Target, an F5/8 type C domain-containing protein from Sphingobacteriaceae: MQLSFPSPQQVASYTLTSGGDAPGRDPKDWKFSGSTDGTTWVDLDTRTGETFSGRNLTKTYSFKNKVLYNHYRISISAVGSGSLFQLSEWRLIEVPEEQQ

Starting antibody Fv, each chain numbered sequentially: VH: QVQLVQSGGGVVQPGRSLKLSCLASGYTLAFFQENWVKQRPGRGLEWIGRIYSYTNKPHYNQDFKDRFTISRDKSKNTLYLQMNSLRPEDTAVYYCARDNPHDIVDWGQGTLVTVSS VL: DIQMTQSPSTLSASVGDRVTITCKASENIELWGSWYQQKPGKAPKLLIYGDNTLQTGVPSRFSGSGSGTDFTLTISSLQPDDFATYYCGQDHSKSYTFGQGTKVEVK

All structures here are computed, and every effect on binding is a prediction that no experiment has checked.

## Mutant 1

What does light D91->K/K94->R do to the starting design, our first reference?

Result: It is predicted to be strongly deleterious. In the reference, light D91 forms a salt bridge with target K66, while light K94 only grazes target Q99. The mutant cannot be placed reliably, plausibly because lysine now faces lysine.

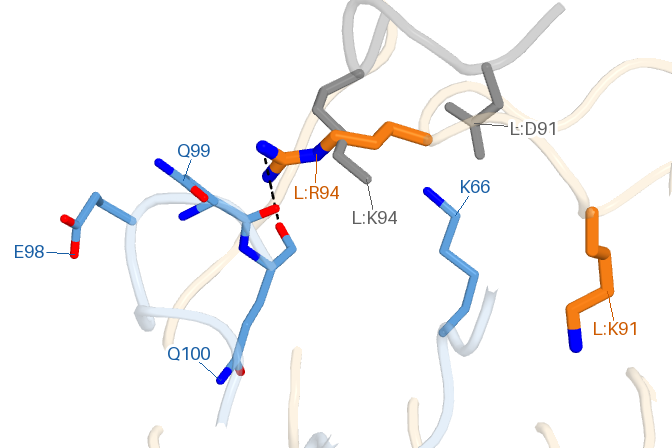
Light D91->K/K94->R near target K66 and Q99, with old side chains gray, new ones orange and target residues blue. Dashes in these pictures mark polar contacts in a single prediction; only those that persist from model to model count as bonds in the text.

## Mutant 2

How does heavy F31->Y/F32->Y fare?

Result: Predicted to be beneficial, the pair becomes the reference. Heavy Y31 still lies against target P8, T36 and L68 and keeps its backbone hydrogen bond with L68, but now also hydrogen-bonds to target N70. Heavy Y32 stays on target V67. The added bond may help, though neither replacement is tested alone.

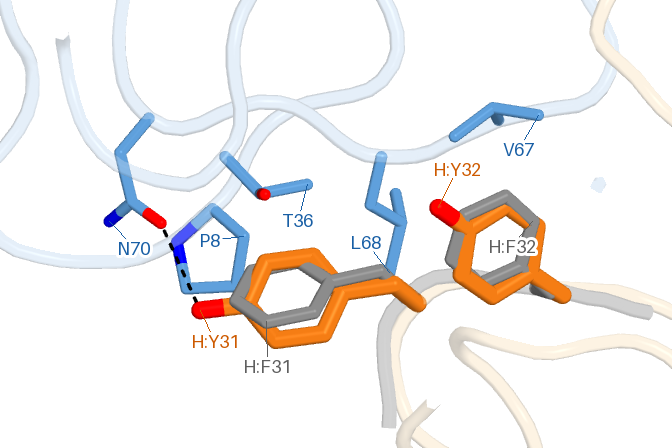
Heavy F31->Y/F32->Y near target V67, L68 and N70.

## Mutant 3

What follows from heavy Y31->Q/Y32->R?

Result: The predicted effect is strongly deleterious. No dependable binding arrangement emerges. Removing both rings probably sacrifices packing against target P8, T36, V67 and L68, a largely nonpolar surface.

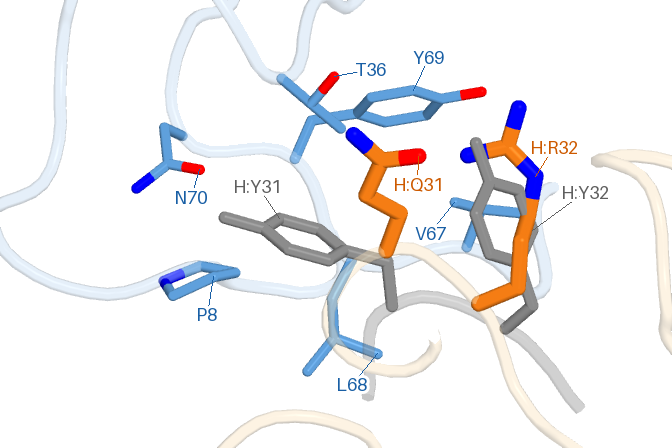
Heavy Y31->Q/Y32->R near target P8, T36 and V67.

## Mutant 4

What about heavy Y31->R?

Result: This replacement is predicted to be beneficial and is carried forward. Arginine retains the contacts with target P8, T36 and N70, and trades packing on target L68 for another hydrogen bond to its backbone. Heavy T55 also gains hydrogen bonds with target Q100. A long side chain with a polar tip can apparently stand in for the ring.

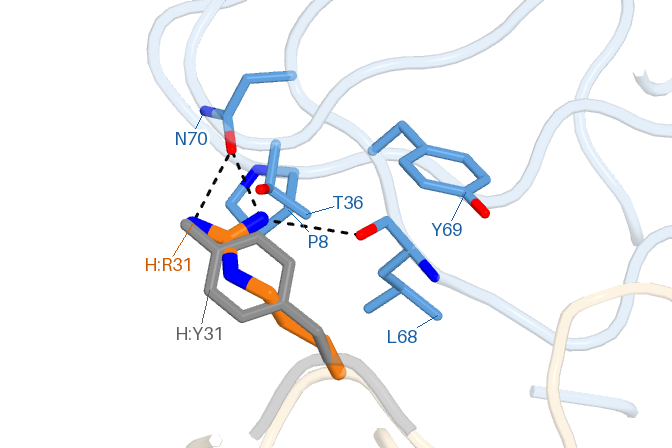
Heavy Y31->R near target P8, L68 and N70.

## Mutant 5

How does heavy Y32->W/T55->V with light D91->N compare?

Result: The combination is predicted to be strongly deleterious, and its placement is uncertain. In the reference, heavy Y32 touches target V67, heavy T55 hydrogen-bonds to target Q100, and light D91 pairs with target K66. Losing that acid is one possible cause, as in mutant 1.

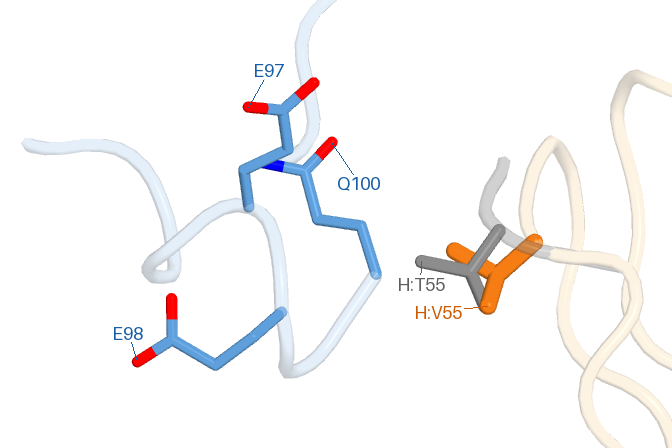
Heavy T55->V, overlaid on the earlier pose, near target E97, E98 and Q100.

## Mutant 6

What is the effect of heavy D99->E/H102->Q?

Result: It is predicted to be strongly deleterious. Heavy D99 normally forms a salt bridge with target K66, and the heavy H102 backbone bonds to target K64. Glutamate preserves the charge, so length may matter, but the mutant yields no trustworthy complex to show which replacement is responsible.

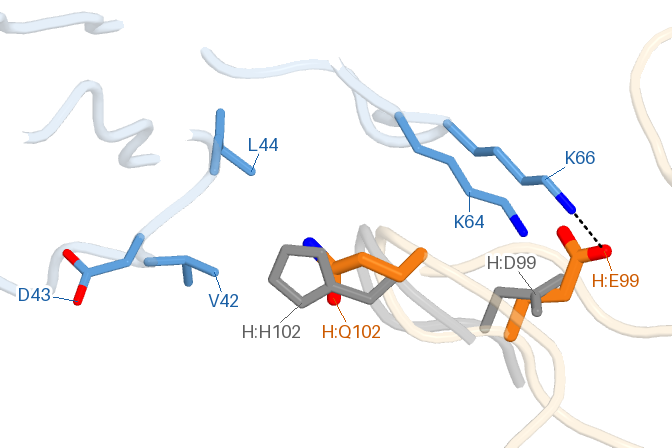
Heavy D99->E/H102->Q near target K64 and K66.

## Mutant 7

What happens with heavy R31->Y/Y52->R and light W32->D?

Result: Together they are predicted to be beneficial, giving a new reference. Heavy Y52 rested on target Q100, whereas arginine lies against target L68 and hydrogen-bonds to target Q10 and the K66 backbone. Light D32 replaces tryptophan's packing on target K64 with a salt bridge, which light D91 joins. Heavy Y31 gives up the extra bond to target L68, and heavy T55 loses one to target Q100. The new polar pairings seem to outweigh the losses.

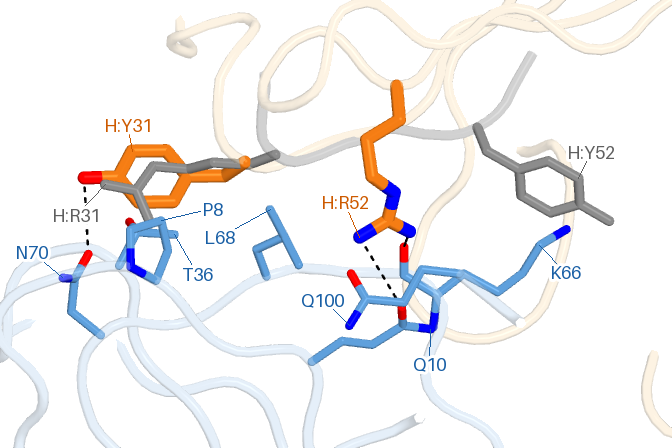
Heavy R31->Y/Y52->R near target Q10, K66, L68 and N70.

## Mutant 8

How does heavy Y31->F with light D32->N fare?

Result: The pair is predicted to be neutral, so the reference stands. Heavy F31 touches target N70 without a hydrogen bond, and light N32 holds target K64 through a hydrogen bond instead of a salt bridge. Neither the hydroxyl nor this charge appears essential.

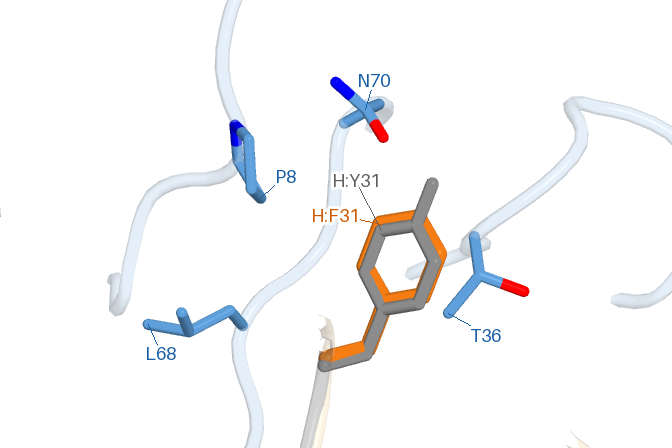
Heavy Y31->F near target P8, L68 and N70.

## Mutant 9

What does heavy R52->H do?

Result: This single replacement is predicted to be strongly deleterious. Histidine still touches target L68 and bonds to target Q100, but the bonds to target Q10 and the K66 backbone disappear. It probably lacks arginine's reach, and new light-chain contacts with target K66 and Q99 do not compensate.

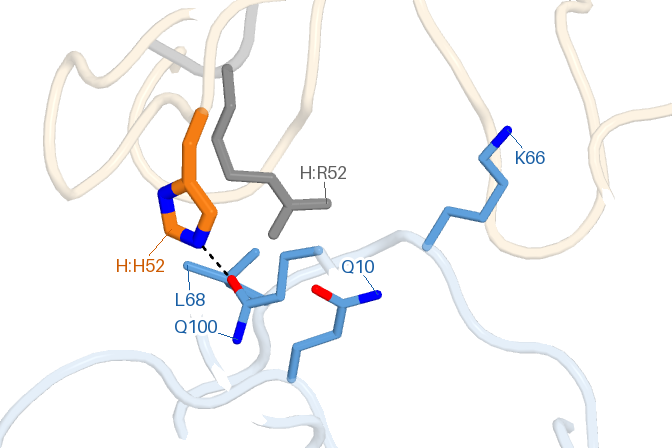
Heavy R52->H near target Q10, K66, L68 and Q100.

## Mutant 10

What follows from heavy Q33->Y?

Result: Tyrosine is predicted to be beneficial and joins the reference. Glutamine scarcely reached target K66, while the ring lies against it. That packing likely helps, as lysine has a long nonpolar stem. Heavy R52 also gains a hydrogen bond to target Q100, although heavy Y31 loses its bond to target N70.

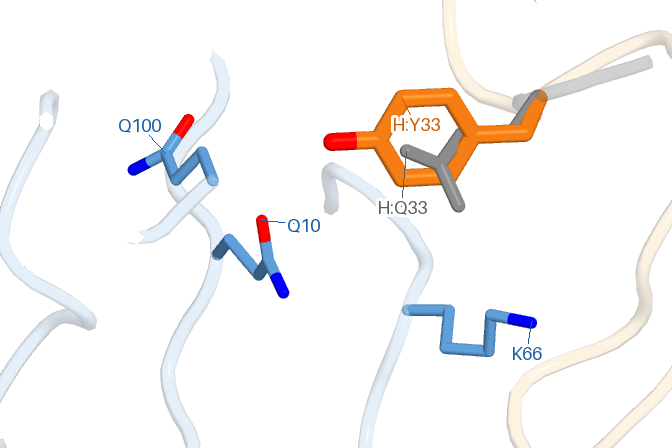
Heavy Q33->Y near target Q10, K66 and Q100.

## Mutant 11

What about heavy V105->A?

Result: Alanine is predicted to be deleterious. Neither residue consistently touches the target, so the effect is presumably indirect. Heavy Y33 gains contacts with target Q10 and L68, but heavy R52 loses its bonds to target Q10 and K66, and heavy Y54 leaves target L68.

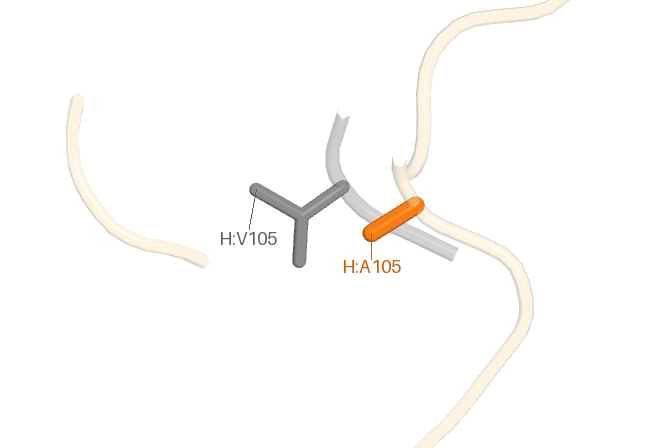
Heavy V105->A, with no target residue close enough to draw.

## Mutant 12

How does heavy D99->P/P101->Q compare?

Result: The prediction is strongly deleterious. Heavy P99 still touches target K66 but cannot form the salt bridge, and heavy Y33 also leaves that lysine. Heavy Q101 keeps the backbone bond to target K66 while exchanging target V67 for V42. The lost charge pair is a likely contributor.

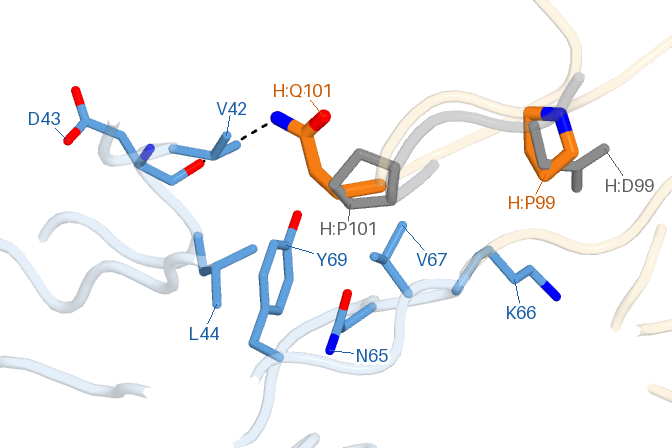
Heavy D99->P/P101->Q near target V42, L44, K66 and V67.

## Mutant 13

What happens with heavy R52->S and light D32->Y?

Result: These replacements are predicted to be strongly deleterious. Serine, presumably too short, loses arginine's contacts with target Q10, K66, L68 and Q100. Light Y32 merely rests on target K64, whose new salt bridge with heavy D103 does not rescue the mutant.

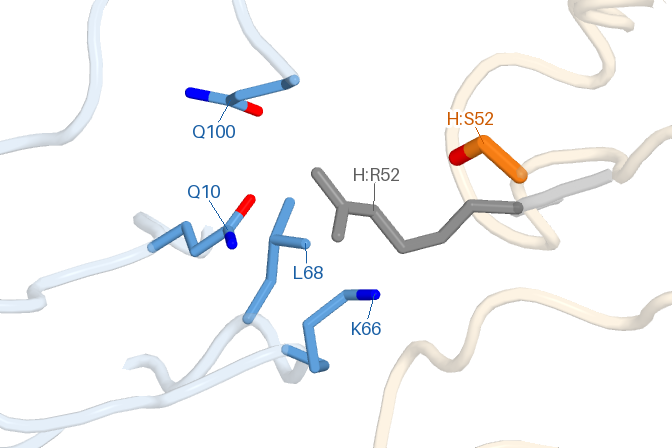
Heavy R52->S near target Q10, K66, L68 and Q100.

## Mutant 14

What is the effect of heavy Y32->G/N100->Q?

Result: A deleterious effect is predicted. Glycine leaves little of the ring's contact with target V67, while heavy position 100 only skims the target before and after. Lost packing may explain the decline, along with a broken bond between heavy R52 and target Q100.

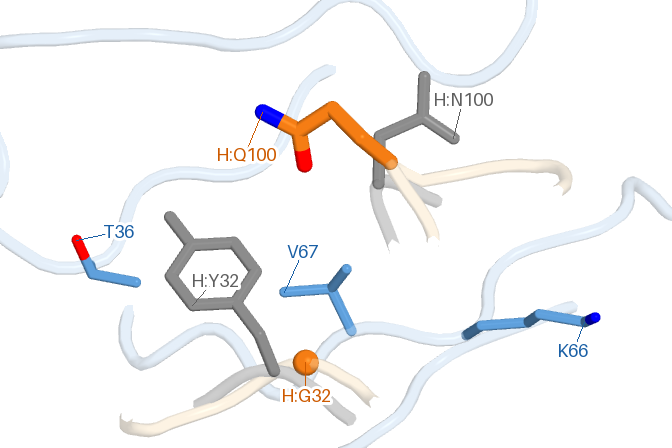
Heavy Y32->G/N100->Q near target T36, K66 and V67.

## Mutant 15

How does heavy L29->I/A30->I fare?

Result: The pair is predicted to be beneficial and is kept. Direct contacts do not explain this: before and after, heavy position 29 has no stable partner and heavy position 30 only brushes target L68. The isoleucines may reshape their loop, since heavy Y33 gains contacts with target Q10 and Q100. Meanwhile, heavy Y31 loses packing on target L68, and heavy R52 its bond to target K66.

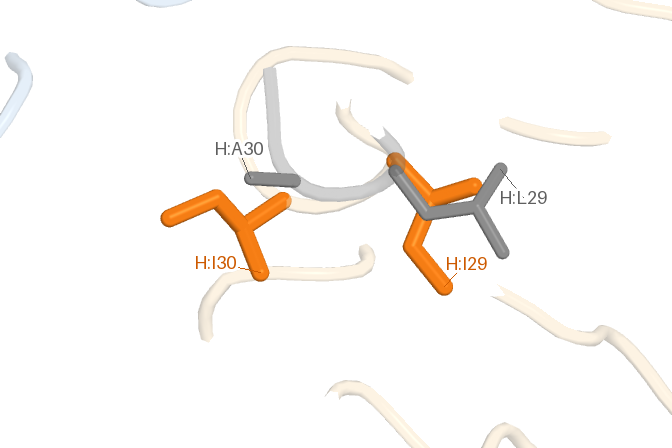
Heavy L29->I/A30->I, with no target residue close enough to draw.

## Mutant 16

What does heavy R52->K/P101->F do?

Result: It is predicted to be deleterious. Lysine still reaches target L68 and Q100, but lacks arginine's hydrogen bond to target Q10 and salt bridge with target E94. Heavy F101 keeps its backbone bond while shifting from target V67 toward V42 and N65. Arginine's branched tip may matter beyond its charge, though either replacement could be responsible.

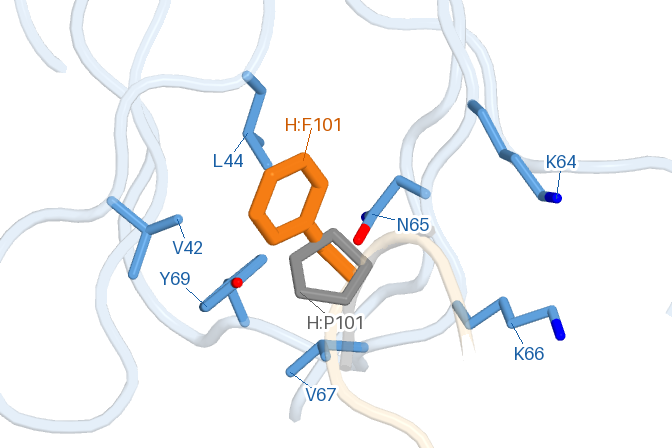
Heavy P101->F near target V42, L44, N65 and V67.

## What the predictions favor

The best design is mutant 15, carrying heavy L29->I/A30->I/F31->Y/F32->Y/Q33->Y/Y52->R and light W32->D. Relative to the start, this set is predicted to be strongly beneficial, and its interface is modeled with confidence.

Final design: VH: QVQLVQSGGGVVQPGRSLKLSCLASGYTIIYYYENWVKQRPGRGLEWIGRIRSYTNKPHYNQDFKDRFTISRDKSKNTLYLQMNSLRPEDTAVYYCARDNPHDIVDWGQGTLVTVSS VL: DIQMTQSPSTLSASVGDRVTITCKASENIELDGSWYQQKPGKAPKLLIYGDNTLQTGVPSRFSGSGSGTDFTLTISSLQPDDFATYYCGQDHSKSYTFGQGTKVEVK

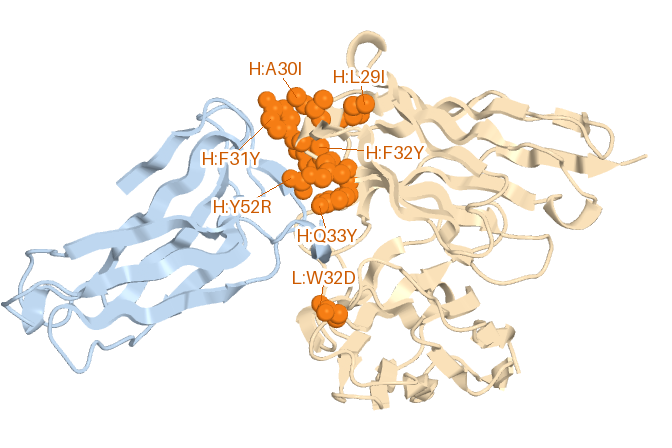
The final complex, with the target pale blue, the binder pale orange and side chains changed from the start as orange spheres.

The predictions favor a binder that surrounds target K64 and K66 with acidic and polar partners: aspartates at heavy 99 and light 91, and aspartate or asparagine at light 32. They favor tyrosine at heavy 33 against target K66, and arginine at heavy 52 reaching target Q10, E94 and Q100.

Nonpolar packing comes from a ring at heavy 32 and proline at heavy 101 on target V67, and from heavy Y54 on target P8 and L68. Heavy 31 accepts phenylalanine, tyrosine or arginine, each keeping the backbone bond to target L68. Behind the interface, the isoleucine pair at heavy 29 and 30 and valine at heavy 105 are preferred.

The predictions argue against histidine at heavy 52 and alanine at heavy 105. On the evidence of combined replacements only, they also disfavor serine or lysine at heavy 52, removing the ring at heavy 32, and altering either aspartate beside target K66.